# Mutating a minibinder against an Auritidibacter cold-shock protein

The target is a cold-shock protein from Auritidibacter.

Target sequence: MPTGKVKFYDAEKGFGFIRTDDGQDIHLPSSALPAEVNKVRAGTRVEFGLAESRRGPQALSVQFLEKTPSVVKNTRPHAHDMASVVDDLIRLLDHASTELRKGKYPSSHQAQRIAQVMRRVADDFDA

Starting binder: DEEMLQMMEEMLENMIRQMPGNPRFRRALRFLRVMRRRVGDDPRLQRRLIDMIIDRLGQIYEDLANAQ

All structures and binding effects here are model predictions, and experiments might show otherwise.

## Trial 1: L57E

Binder L57 sits in helix 3, with unknown contacts because the starting design cannot be placed reliably on the target. The predicted binding call for L57E is a loss. The variant also lacks a dependable pose, so contacts offer no explanation.

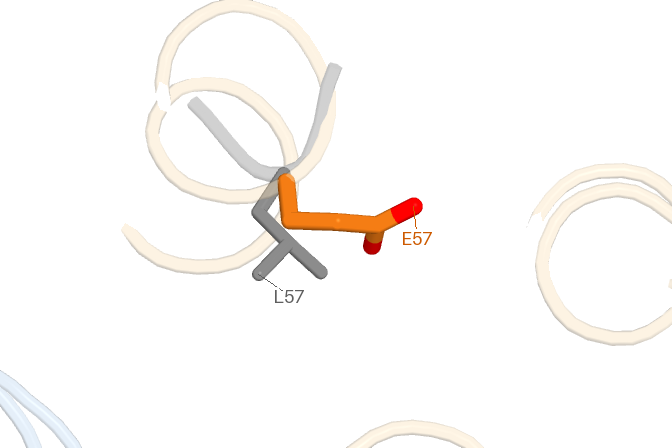
L57E, with the old binder laid onto the new pose: old side chain gray, new orange, and no target residue (otherwise blue) close enough to draw. Throughout, dashed lines are the polar contacts of just the one model drawn; the description keeps to bonds found in a majority of the models.

## Trial 2: Q18L+I54W+L64I+A65L

These mutations replace Q18 in helix 1 and three helix 3 residues, none with assignable contacts. Their computed effect on binding is unfavorable. The added hydrophobic bulk leaves the placement uncertain, and the set is dropped.

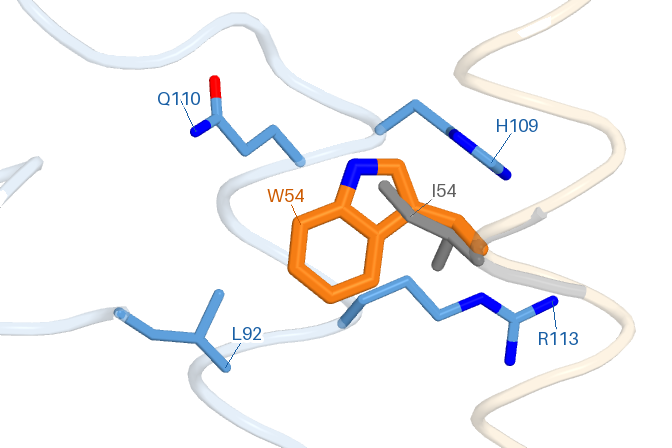
I54W with target L92, H109, Q110 and R113, the old binder laid onto the new pose.

## Trial 3: D1S+M15K+I16V+Q46R

The N-terminus, helix 1 and helix 3 change together, again with no known partners. Relative to the parent sequence, the variant reduces predicted binding. No trustworthy pose emerges to explain why, and the starting design stays.

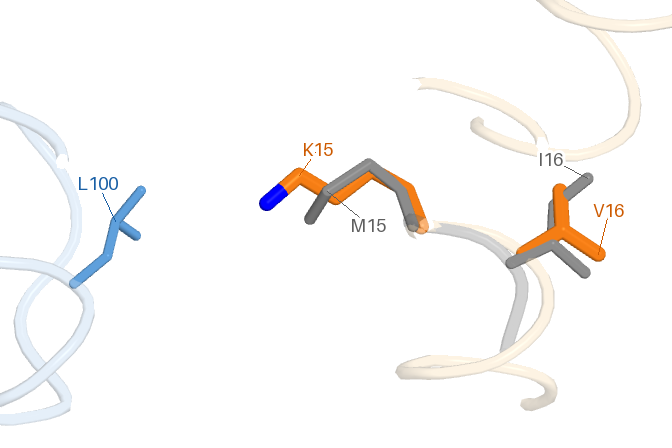
M15K+I16V with target L100, the old binder laid onto the new pose.

## Trial 4: M11L

Here M11 in helix 1, its contacts undefined, becomes leucine. Modelled binding is greatly enhanced, and this variant becomes the parent sequence. The binder now has a defined pose, with L11 against target F17 and D25. Leucine is less flexible than methionine and may fit more snugly beside the aromatic ring.

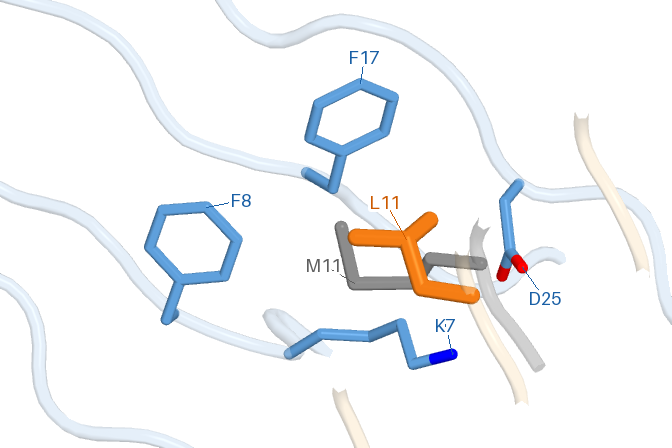
M11L with target K7, F8, F17 and D25.

## Trial 5: M7V

Binder M7, in helix 1, rests against target K7 and F8. The predicted call for M7V is essentially no change, so methionine stays. The shorter valine reaches only K7, suggesting that this position's contact with F8 contributes little.

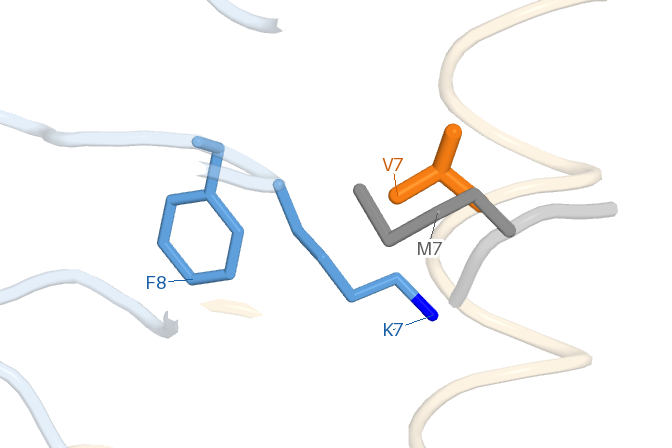
M7V with target K7 and F8.

## Trial 6: M15L+R24Q+I54V+L64M

Binder M15 contacts target F17, I54 meets target F8, K13 and F15, and L64 lies against target R55. R24, in helix 2, has no lasting partner. The computed effect is favorable, and all four mutations are carried forward.

L15 and M64 keep the same partners, V54 adds target D10, and binder Q24 stays free. A better hydrophobic fit is plausible, but no single mutation can take the credit.

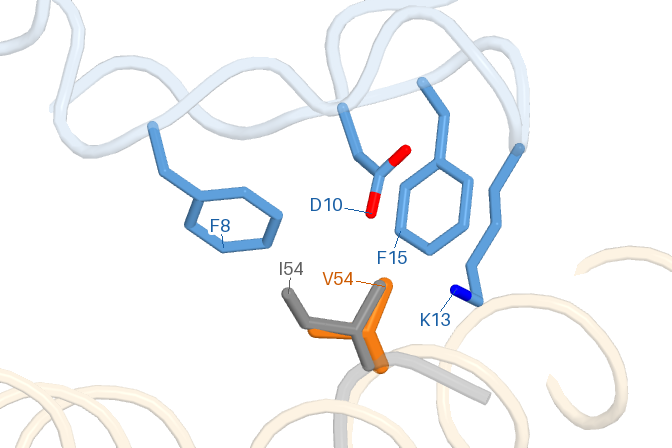
I54V with target F8, D10, K13 and F15.

## Trial 7: D1S+D41R+Q46R

Binder loop residues D1 and D41 and helix 3 residue Q46 make no persistent target contact. The variant improves predicted binding and becomes the parent sequence. The new residues make none either, so contacts do not explain the gain. The more positive net charge, or an effect on the binder's own fold, may contribute.

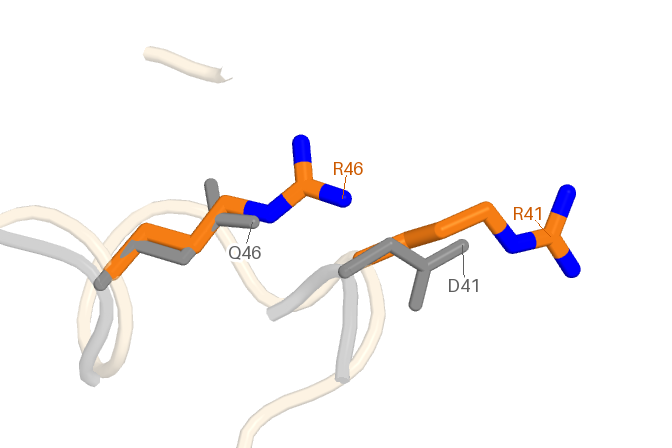
D41R+Q46R, with no target residue near enough to draw.

## Trial 8: E10H+D51E+G58Y+Y61Q

Binder E10 grazes target K7 and D25, while D51 forms a salt bridge with target K13. Further along helix 3, G58 brushes target F15, and Y61 lies against target F17, H27 and R55. Modelled binding is sharply diminished by these mutations, which are discarded.

The pose becomes unreliable. Losing the ring at position 61 or crowding target F15 with a tyrosine could be responsible, though neither is tested alone.

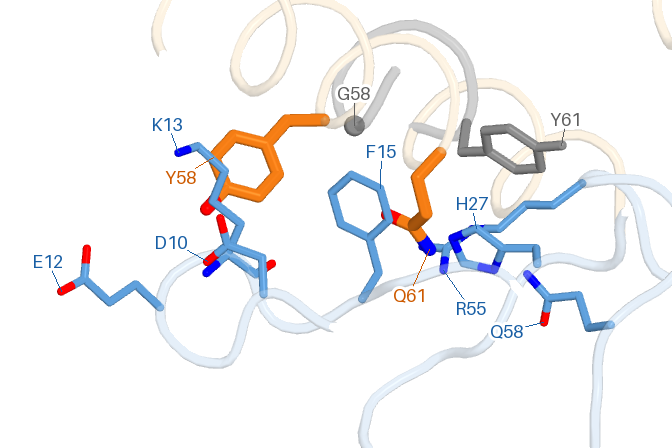
G58Y+Y61Q laid onto the earlier pose, with target D10, E12, K13, F15, H27, R55 and Q58.

## Trial 9: V54I

Binder V54, now touching target F8, K13 and F15, reverts to isoleucine. The predicted binding call is no real change, and valine stays. Isoleucine meets the same residues, which suggests that either fits and that I54V alone does not account for trial 6.

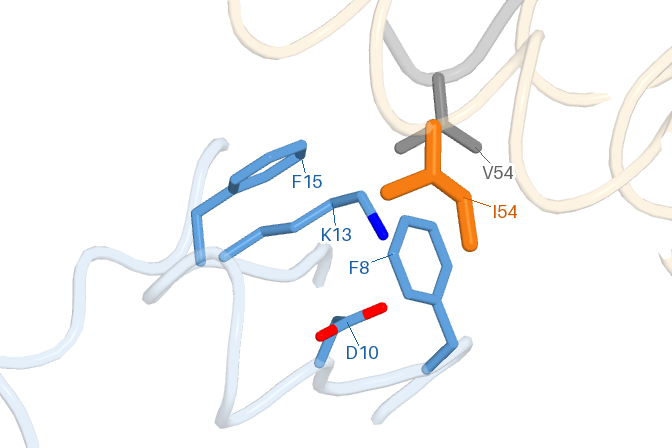
V54I with target F8, D10, K13 and F15.

## Trial 10: E10V+L11I+N14A+E62D

Binder L11 contacts target F17 and D25, and N14 hydrogen-bonds to target D25 and the G23 backbone. E10 skims target K7 and D25, as E62 does target R55. The computed effect is strongly unfavorable, leaving the parent sequence unchanged.

The variant has no settled placement. Alanine cannot make those side-chain hydrogen bonds, and isoleucine branches closer to the backbone than leucine, so either might unseat helix 1.

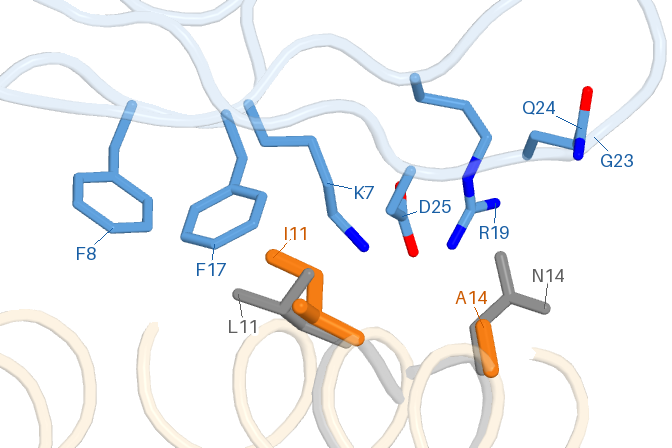
L11I+N14A laid onto the earlier pose, with target K7, F8, F17, R19, G23, Q24 and D25.

## Trial 11: D51T

Binder D51 pairs with target K13 but also sits near the like-charged target D10. D51T does essentially nothing to predicted binding and is not kept. Threonine only brushes K13, so losing an attraction and a repulsion together may roughly cancel out.

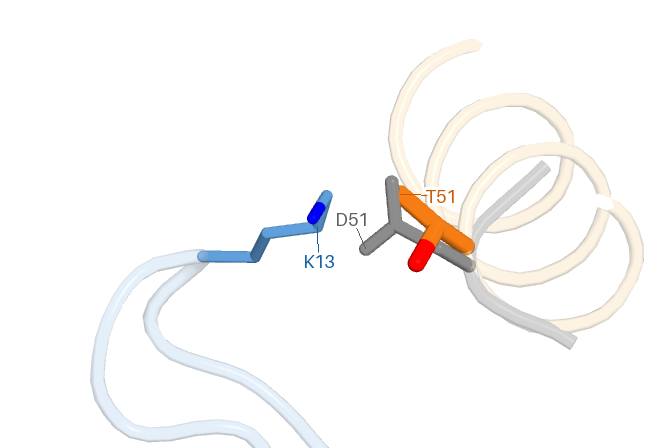
D51T with target K13.

## Trial 12: M7I+N14H+E62H+M64G

Binder M7 meets target K7 and F8, and N14 bonds to target G23 and D25. M64 rests on target R55, which E62 grazes. Modelled binding is greatly diminished, and the set is dropped.

I7 keeps only target K7. H14 hydrogen-bonds to target R19 and D25 but misses G23, while binder Q18 gains packing against D25. Binder positions 62, 64 and 65 all lose target R55. Glycine may loosen the end of helix 3, though its share of the loss is unknown.

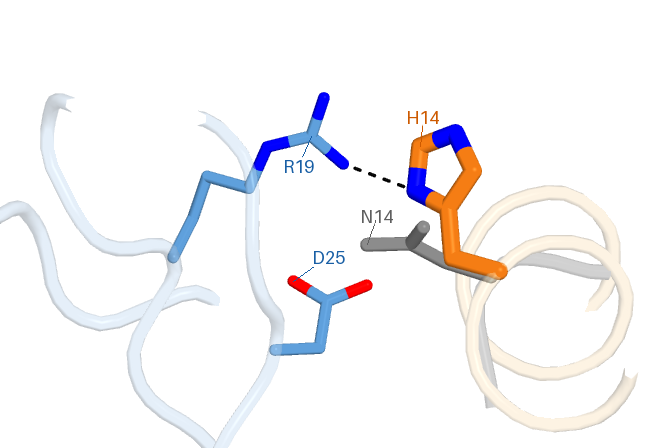
N14H with target R19 and D25, the old binder laid onto the new pose.

## Trial 13: A65P

Binder A65, late in helix 3, sits against target R55. The predicted call for A65P is about no change, so alanine stays. Proline lightly touches target R54 and R55. It usually disrupts helices, but may cost little so near the chain's end.

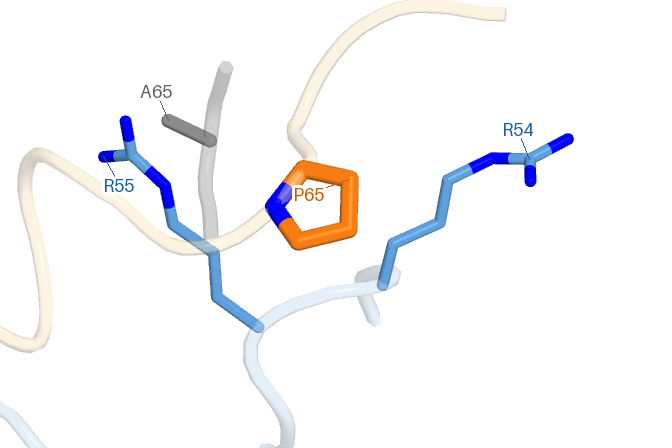
A65P with target R54 and R55.

## Trial 14: L11E+L15R+E62M

Binder L11 and L15 both cover target F17, with L11 also meeting target D25, while E62 skims target R55. The computed effect is strongly unfavorable, and the parent sequence stands.

No reliable pose remains. Charged side chains probably suit the nonpolar ring poorly, and E11 could also repel target D25.

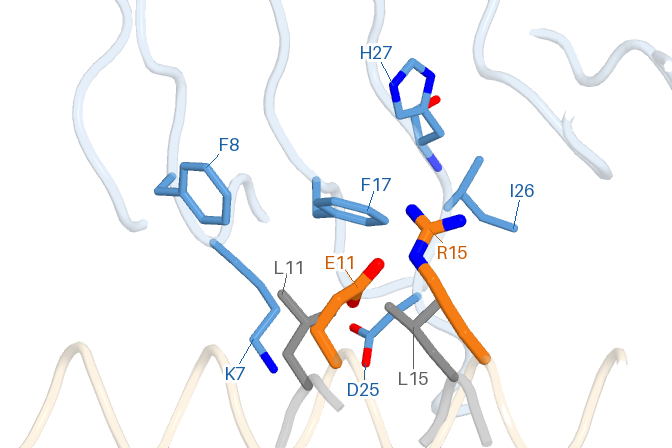
L11E+L15R laid onto the earlier pose, with target K7, F8, F17, D25, I26 and H27.

## Trial 15: Q68D

The binder's C-terminal Q68 makes glancing contact with target R54. Q68D does essentially nothing to predicted binding and is not adopted. Aspartate's contact is just as faint, perhaps because a mobile terminus holds a salt bridge poorly.

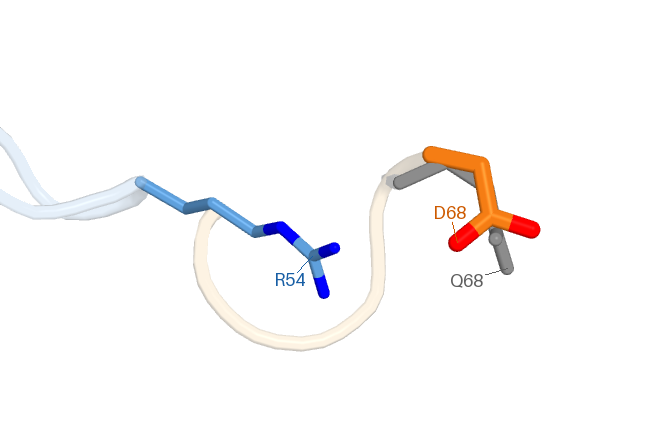
Q68D with target R54.

## Trial 16: E10R+L15I+D51W+V54I

Binder E10 grazes target K7 and D25, and L15 covers target F17. D51 pairs with target K13, and V54 meets target F8, K13 and F15. Modelled binding is sharply diminished, and the set is discarded.

The placement becomes uncertain. V54I is neutral alone, so suspicion falls on the charge reversal, the reshaped residue 15 or the bulky tryptophan.

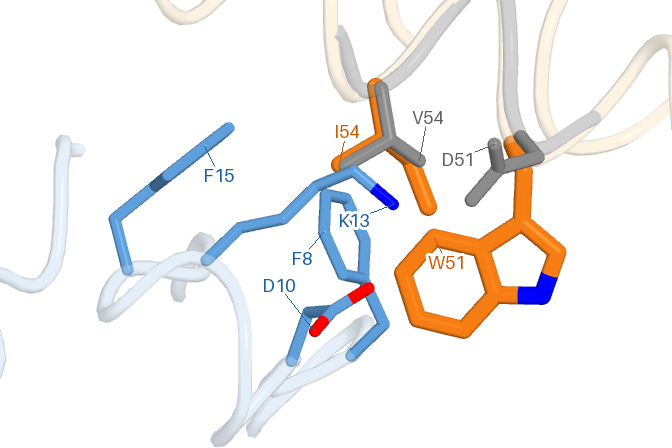
D51W+V54I laid onto the earlier pose, with target F8, D10, K13 and F15.

## The resulting design

The best design combines M11L, M15L+R24Q+I54V+L64M and D1S+D41R+Q46R. It has a confidently modelled interface and is predicted to bind far better than the start.

Final binder: SEEMLQMMEELLENLIRQMPGNPQFRRALRFLRVMRRRVGRDPRLRRRLIDMIVDRLGQIYEDMANAQ

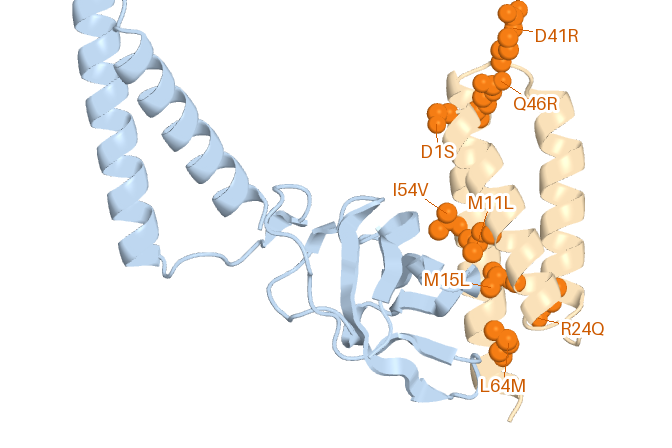
The final complex, with the target pale blue, the binder pale orange and side chains that differ from the start as orange spheres.

## What this target wants from a binder

The predictions favor nonpolar cover for the target's F8, F15 and F17. Binder helix 1 supplies M7, M8, L11 and L15, and helix 3 supplies V54, L57 and the aromatic Y61. Leucine at position 11 has the clearest support, while position 7 tolerates valine and position 54 isoleucine.

Around this core, the favored design uses the amides N14 and Q18 to hydrogen-bond along target G23 to D25. Its acidic D51 and D55 pair with target K13, although threonine serves about as well at 51. Binder Y61, M64 and A65 lie against target R55.

The predictions argue against charges at binder positions 11 and 15, replacing N14 or Y61, large rings at 51 or 58, and glycine at 64. Each of these cautions is tentative, because it comes from mutations made in combination.